# Tuning an antibody against a HicB antitoxin

A tryptophan on one helix of our target, a bacterial HicB family antitoxin from a type II toxin-antitoxin system, offers a broad aromatic surface to a binder. The site also includes acidic side chains, a strand and a charged loop. Our binder is an antibody Fv. All structures here are predicted, and the binding outcomes are computed from them rather than measured.

Target sequence: MMKYKGYTAQIEIDEEADILFGKVVDIRDTITFQGDTVEELRQAFYDSVDDYLDWCQELETEMAAKS

Starting design: VH: QVQLVQSGAEVKKPGSSVKVSCKASGGTSRNYIISWVRQAPGQGLEWMGWIITLFGTTNYAQKFQGRVIITADESSNTAYMELNSLKSEDTAVYYCAKDLGRVGSKSNYWIFSPLDIWGQGTMVTVSS VL: DIVLTQTPLSLPVSLGDQASISCRSSQSLLDSFSYSNLHWYLQKPGQSPKLLIYKVSDRYSGVPDRFSGSGSGTDFTLKISRVEAEDLGVYFCSQLDFYLKYTFGAGTKLELK

The predicted pose of the binder on its target:
């Protein structure tokens, strides 16, 4: 289980594709990430959470501007 | 606001193929998650697959695996769905729909959400 | 694959009635998503589907507050507090599974008595 900024990820191995696959759990949206190595997977997880948080802020700003 | 405009109705013979287009306009992004969903006359909605348009990454429903090919042309902001070996039960309205979510710039993560914008639909009729 | 079962398949109503539509999943949606990735669409006659409710209970932009969604795990409900003529049509639930595949319920037709 990987953790970052209060988020947790569930990891899965796709042996046929030889790739590591992860999903952020306990979150309102579906966030998935992948990598060829544990290091790449961890960075993809971190990047996905950071982008998700930025996206949530963008949506709040857009909704406020339209009010 | 993004709009999805699909190609016109088609009449096809059994055994042939159809390729339906879906052009995205009015948005600032060139990277969308586009799903294809069909609806036979008087029936419900059936998801066929999605594509990440910038990178060409696809995911297909098991029922259509091997028969459907979903592609995208980044330069024209257009996604395509090709269905091969058509049968009469493939007669349906075919929709494209945009996912509300986001795609990472390096294509190593995806944020999925509901399908918020739908095209007008393309009727495909398969008859002898 | 996850199967979504909607009940009823047809719901006759009078304008002003309260309406309730059920969507049941063959597998729990809770463990993969805190809010479950369960959505509701309305398809009016002759139109494309339109998003109403996403993530169980969040109303999409422009959706009136007479629409509400609830549920968790396997059981989800869409309620309309007072049906108006513009609400008539077919309601679909949908979900996105762990492998990023969408499925839809068979639909519930909301129609006048």
């Amino acid at each position: 289980m990987m953790k970052y900024k209060g988020y947790t990820a569930q990891i899965e191995i796709d042996e046929e594709a030889d790739i590591l696959f992860g999903k952020v759990v306990d979150i309102r949206d579906t966030i998935t990430f992948q990598g060829d190595t544990v290091e790449e997977l961890r960075q993809a997880f971190y990047d996905s959470v950071d982008d998700y948080l930025d996206w949530c802020q963008e949506l709040e700003t857009e909704m406020a501007a339209k009010s | 606001q993004v709009q999805l405009v699909q190609s016109g109705a088609e009449v096809k013979k059994p055994g042939s193929s159809v390729k339906v287009s879906c052009k995205a306009s009015g948005g600032t992004s060139r990277n969308y998650i586009i799903s294809w969903v069909r609806q036979a006359p008087g029936q419900g909605l059936e998801w066929m697959g999605w594509i990440i348009t910038l990178f060409g990454t696809t995911n297909y429903a098991q029922k259509f695996q091997g028969r459907v090919i979903i592609t995208a042309d980044e330069s024209s902001n257009t996604a395509y769905m090709e269905l091969n070996s058509l049968k009469s039960e493939d007669t349906a309205v075919y929709y494209c729909a945009k996912d509300l979510g986001r795609v990472g710039s390096k294509s190593n993560y995806w944020i999925f959400s509901p399908l918020d914008i739908w095209g007008q639909g393309t009727m495909v009729t398969v008859s002898s | 694959d996850i199967v979504l079962t909607q009940t009823p398949l047809s719901l006759p109503v009078s304008l002003g009635d309260q309406a309730s539509i059920s969507c049941r999943s063959s597998q729990s949606l809770l463990d993969s998503f805190s809010y479950s990735n369960l959505h509701w669409y309305l398809q009016k006659p002759g139109q494309s589907p339109k998003l109403l409710i996403y993530k169980v209970s969040d109303r999409y932009s422009g959706v009136p507050d007479r629409f509400s969604g609830s549920g968790s795990g396997t059981d989800f409900t869409l309620k309309i507090s007072r049906v108006e003529a513009e609400d008539l049509g077919v309601y679909f639930c949908s979900q996105l599974d762990f492998y990023l595949k969408y499925t839809f319920g068979a639909g519930t037709k909301l129609e006048l008595k």

HC and LC mark the antibody's heavy and light chain residues, and unprefixed residues belong to the target. Numbering runs sequentially along each chain.

At the start, CDR-H3 makes backbone hydrogen bonds with the target's strand at T30, T32 and Q34 while reaching toward the helix. There, HC R102 lies against the tryptophan, W55, and forms salt bridges with D51 and E58. The light chain covers the loop around R28 and D29.

## Trial 1: HC Y109F + LC Y35N

HC Y109, in CDR-H3, nestles among F33, D47, S48 and D51 and hydrogen bonds to D51. LC Y35, in CDR-L1, rests against I27. The double mutant is predicted to bind more weakly, so the starting design remains the current lead.

Its placement is too uncertain to show new contacts. Losing the hydroxyl near D51 may hurt, but so may losing the ring beside I27.

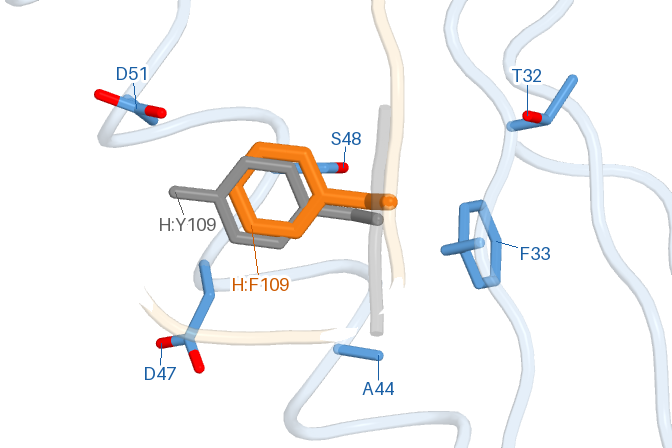
HC Y109F near F33, D47, S48 and D51, with the old side chain gray, the new one orange and target residues blue. The close-ups each come from a single predicted structure, whose polar contacts are dashed; the text counts only contacts that most of the models share.

## Trial 2: HC L100R

HC L100, in CDR-H3, only grazes W55. With arginine here, predicted affinity is higher, and this design becomes the current lead.

The arginine brushes W55 and L59, while LC F98 loses contact with E12. Such light contacts explain little, though a long, positive side chain plausibly suits the acidic helix.

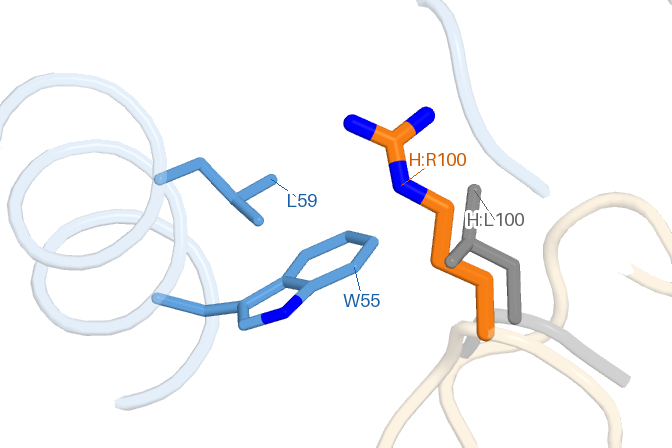
HC L100R with W55 and L59.

## Trial 3: HC Y109T

Threonine replaces the HC Y109 ring that sits between F33 and the helix. Predicted affinity is much lower, and the mutation is dropped.

No reliable binding arrangement emerges. Threonine has a hydroxyl, but is probably too short to fill the space or reach D51.

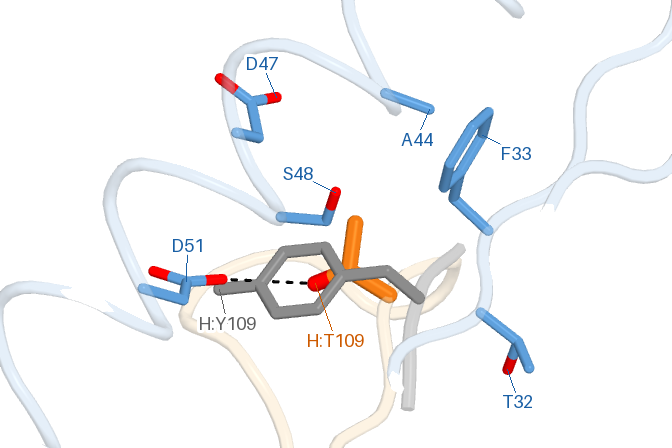
HC Y109T with F33, D47, S48 and D51.

## Trial 4: HC I111V + LC N37W

HC I111, in CDR-H3, meets a hydrophobic patch of I31, Y52 and W55, while LC N37, in CDR-L1, hydrogen bonds to T30. This pair is predicted to bind far more weakly, and the current lead stands.

The new contacts are uncertain. Valine may underfill the patch, tryptophan may crowd T30, or both.

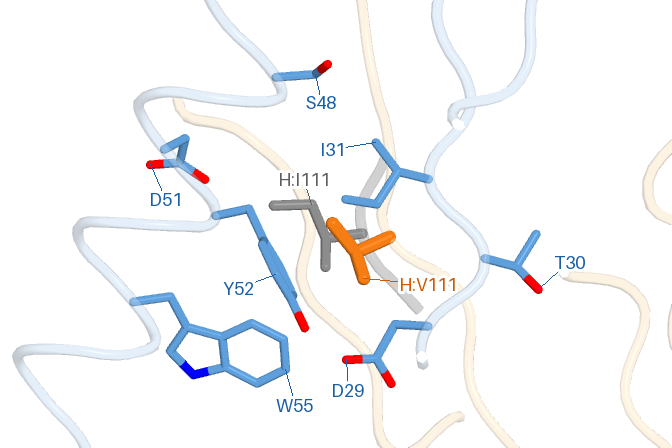
HC I111V with I31, Y52 and W55.

## Trial 5: HC Y109D + HC W110G

HC Y109 hydrogen bonds to D51, and its neighbor HC W110 pairs backbone to backbone with T32. Replacing both lowers predicted affinity sharply, so neither mutation is kept.

The antibody cannot be placed with confidence. Aspartate would bring negative charge near D47 and D51, and glycine could loosen the strand pairing.

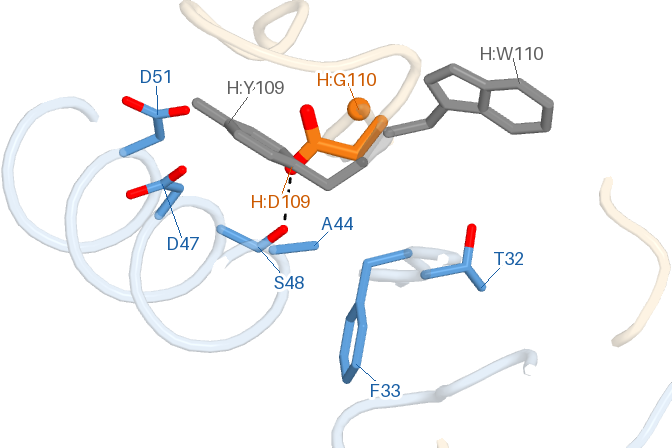
HC Y109D + HC W110G with T32, F33, D47 and D51.

## Trial 6: HC S113Y + LC S32G

HC S113, in CDR-H3, hydrogen bonds to D29, whereas LC S32, in CDR-L1, has no consistent partner. The variant is predicted to bind more weakly and is set aside.

The tyrosine leans on W55, and the glycine skims V25 and D26. LC D31 gains bonds to K23 and D26, but D29 loses both the serine's hydrogen bond and its salt bridge with LC K55. Those losses may outweigh the gains.

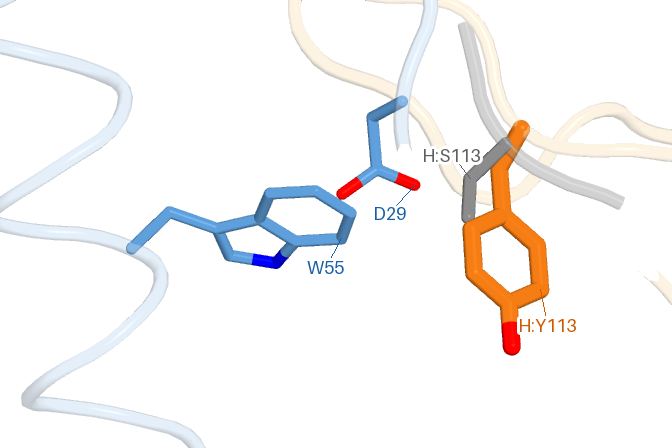
HC S113Y with D29 and W55.

## Trial 7: HC Y109L + LC N37S

These mutations replace the HC Y109 ring beside F33 and D51, and the LC N37 amide that bonds to T30. Predicted affinity falls far below that of the current lead, which stays.

There is no dependable structure to inspect. Leucine lacks tyrosine's flat ring and hydroxyl, and serine may fall short of T30; either could be responsible.

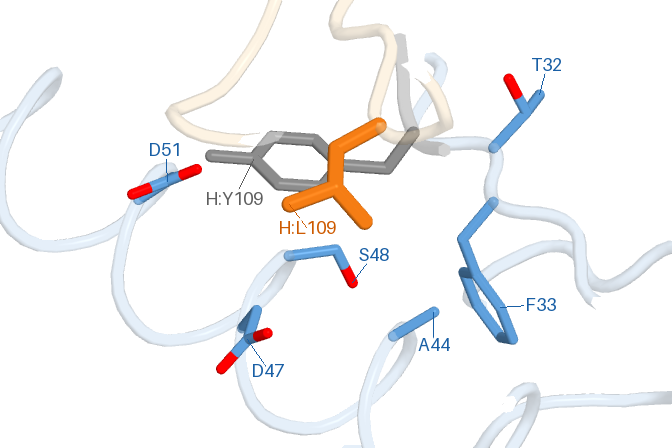
HC Y109L with F33, D47, S48 and D51.

## Trial 8: HC N31R + HC W110Y

HC N31, in CDR-H1, makes no lasting target contact, and HC W110 holds T32 through its backbone. The new design is predicted to bind more tightly and becomes the current lead.

HC Y110 keeps the backbone bond, and HC R31 finds no steady partner. The contacts do not explain the gain, and neither mutation can be credited alone.

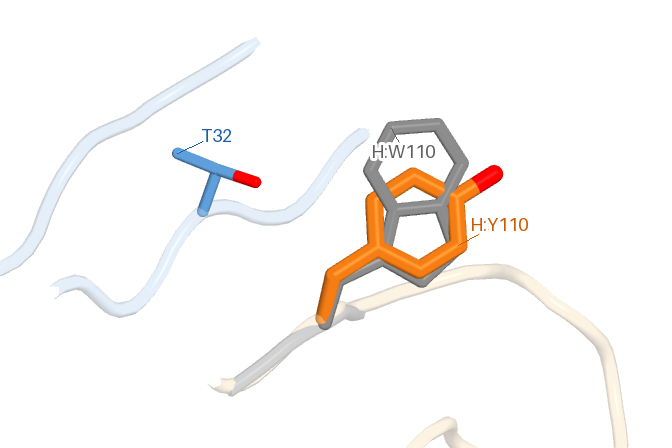
HC W110Y with T32.

## Trial 9: HC F112H + LC S34G

HC F112, in CDR-H3, lies against T30 and pairs with its backbone. LC S34, in CDR-L1, has no stable contact in the current lead. Predicted affinity drops steeply, and the pair is discarded.

Histidine retains the T30 contacts, but the antibody shifts and HC S113 loses its bond to D29. A more polar ring may fit poorly here, although the glycine, still without a partner, could contribute.

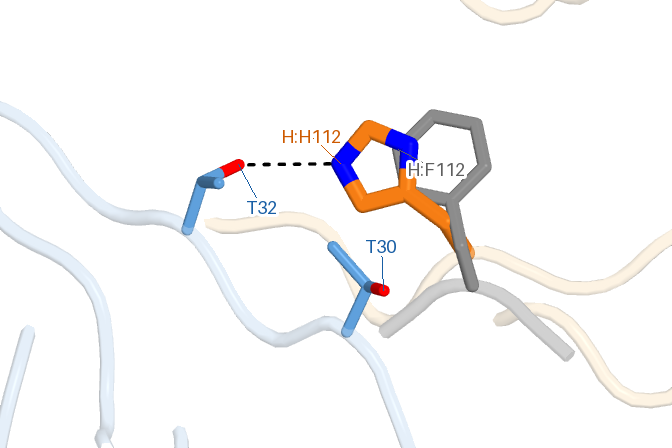
HC F112H with T30 and T32.

## Trial 10: HC N108S + LC S34G

HC N108, in CDR-H3, pairs with the Q34 backbone and touches A44, while LC S34 lacks a regular partner. This variant is predicted to bind much more weakly, leaving the current lead in place.

HC S108 keeps the backbone bond but rests on Q34 instead of A44, and LC F33 picks up D26. Losing A44 may matter. However, this trial and the previous one share LC S34G, so added CDR-L1 flexibility is also a suspect.

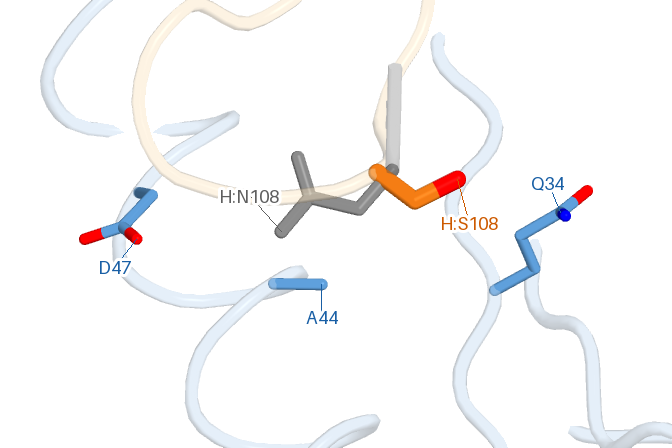
HC N108S with Q34, A44 and D47.

## Trial 11: HC S105P + LC Y35D

Neither HC S105, in CDR-H3, nor LC Y35 consistently touches the target in the current lead. Together, the mutations raise predicted affinity, and both are carried forward.

The new residues make no steady contacts either, so the reason is unclear. Proline might stiffen CDR-H3 in a useful shape, but its effect cannot be separated from the aspartate's.

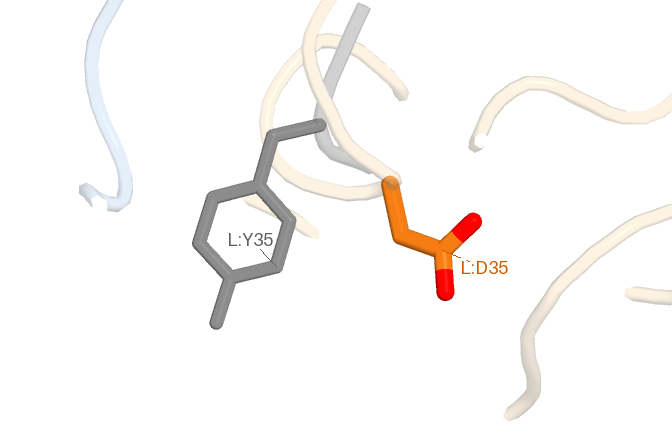
LC Y35D, with the old binder laid onto the new pose and no target residue close enough to draw.

## Trial 12: HC Y110F + HC F112Y

HC Y110 and HC F112 pair with the strand at T32 and T30, respectively. With a hydroxyl removed from the first and added to the second, predicted affinity is far lower, and the current lead holds.

Both backbone pairings survive, and HC R31 and HC R100 gain bonds to D51 and W55. Meanwhile, LC K55 releases R28 and LC L96 leaves T30, which may be a costly trade.

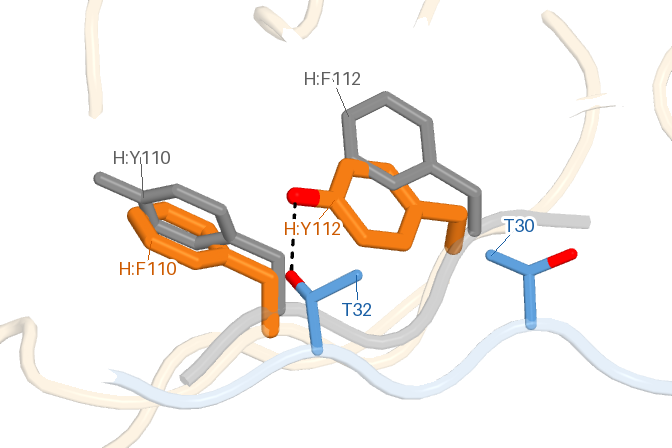
HC Y110F + HC F112Y with T30 and T32.

## Trial 13: HC F112Y + LC F98Y

HC F112 sits against T30, and LC F98, in CDR-L3, against K23. With tyrosine at both, the antibody is predicted to bind much more weakly, so neither is adopted.

HC Y112 adds contact with T32, LC Y98 moves to F21, and the antibody repositions. Again, heavy chain arginines gain bonds to the helix while light chain contacts with R28 and T30 are lost. Suspicion falls on the shared HC F112Y.

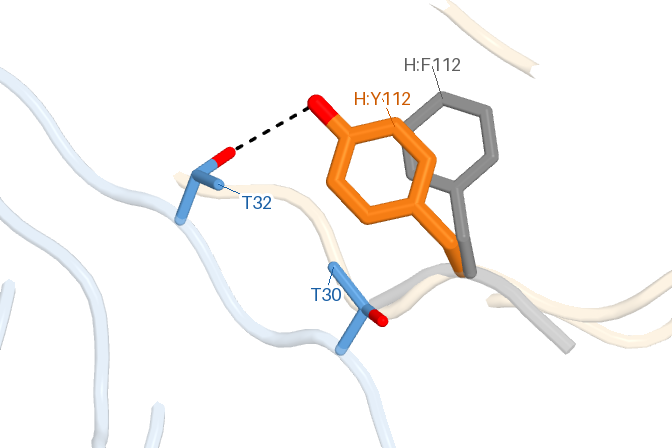
HC F112Y with T30 and T32.

## Trial 14: HC L54I + HC F112Y

HC L54, in CDR-H2, has no persistent target contact, while HC F112 holds T30. Predicted affinity is much lower, and the current lead is unchanged.

The isoleucine finds no partner and the tyrosine keeps T30, though LC F98 loses K23. These modest changes hardly account for so large a drop.

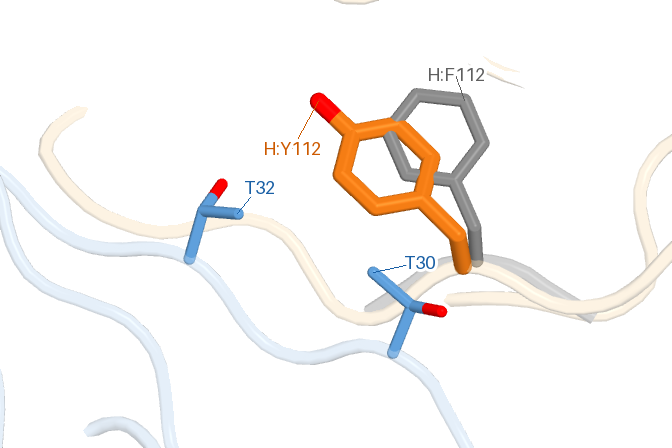
HC F112Y alongside T30 and T32.

## Trial 15: HC F112Y

The only change is a hydroxyl on the HC F112 ring beside T30. This mutant is predicted to bind far more weakly and is not kept.

Its own T30 contacts persist, but the antibody shifts. Despite new bonds to the helix, LC K55 loses its bonds to R28 and D29, and LC L96 leaves T30. The mutation is therefore enough by itself to cause a large predicted loss. Together with the histidine variant, it suggests that this position tolerates polarity poorly.

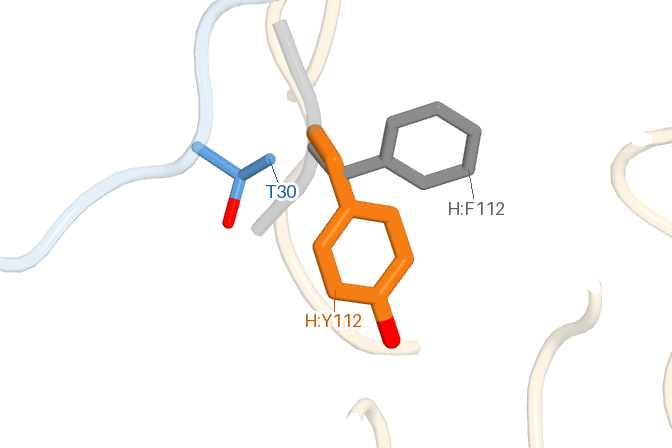
HC F112Y with T30.

## The final design: HC N31R + HC L100R + HC S105P + HC W110Y + LC Y35D

The best design is the one from trial 11. It has a confidently modelled interface and is predicted to bind far more tightly than the start.

Final design: VH: QVQLVQSGAEVKKPGSSVKVSCKASGGTSRRYIISWVRQAPGQGLEWMGWIITLFGTTNYAQKFQGRVIITADESSNTAYMELNSLKSEDTAVYYCAKDRGRVGPKSNYYIFSPLDIWGQGTMVTVSS VL: DIVLTQTPLSLPVSLGDQASISCRSSQSLLDSFSDSNLHWYLQKPGQSPKLLIYKVSDRYSGVPDRFSGSGSGTDFTLKISRVEAEDLGVYFCSQLDFYLKYTFGAGTKLELK

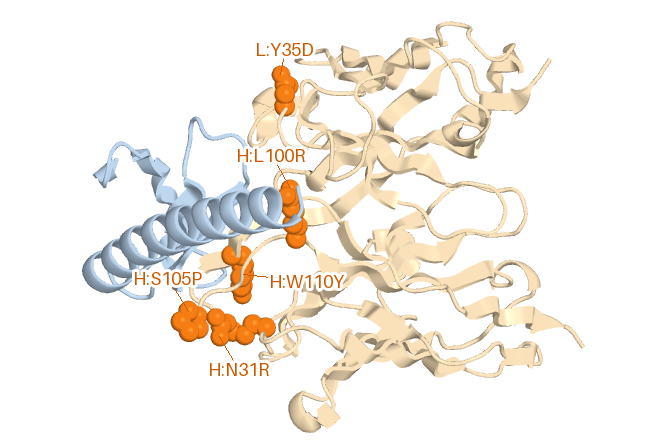
The final complex, with the target pale blue, the binder pale orange and side chains that differ from the start as orange spheres.

## What this target wants

The predictions favor a CDR-H3 that pairs with the target's strand through HC positions 108, 110 and 112. They favor tyrosine at HC 109, where it can meet F33 and bond to D51, and phenylalanine at HC 112. Tryptophan or tyrosine can serve at HC 110.

Around W55, the best model places hydrophobic HC I111 and arginines at HC 100 and 102. In the light chain, LC N37 hydrogen bonds to T30, while LC K55 and LC D58 complement the charges of D29 and R28.

The predictions argue against smaller, nonaromatic residues at HC 109 and polar rings at HC 112. HC I111V, HC N108S, HC S113Y, LC S34G and replacements of LC N37 deserve caution, though each was tried only with another mutation. The predicted gains came from designs that preserved the core contacts and mostly changed the periphery.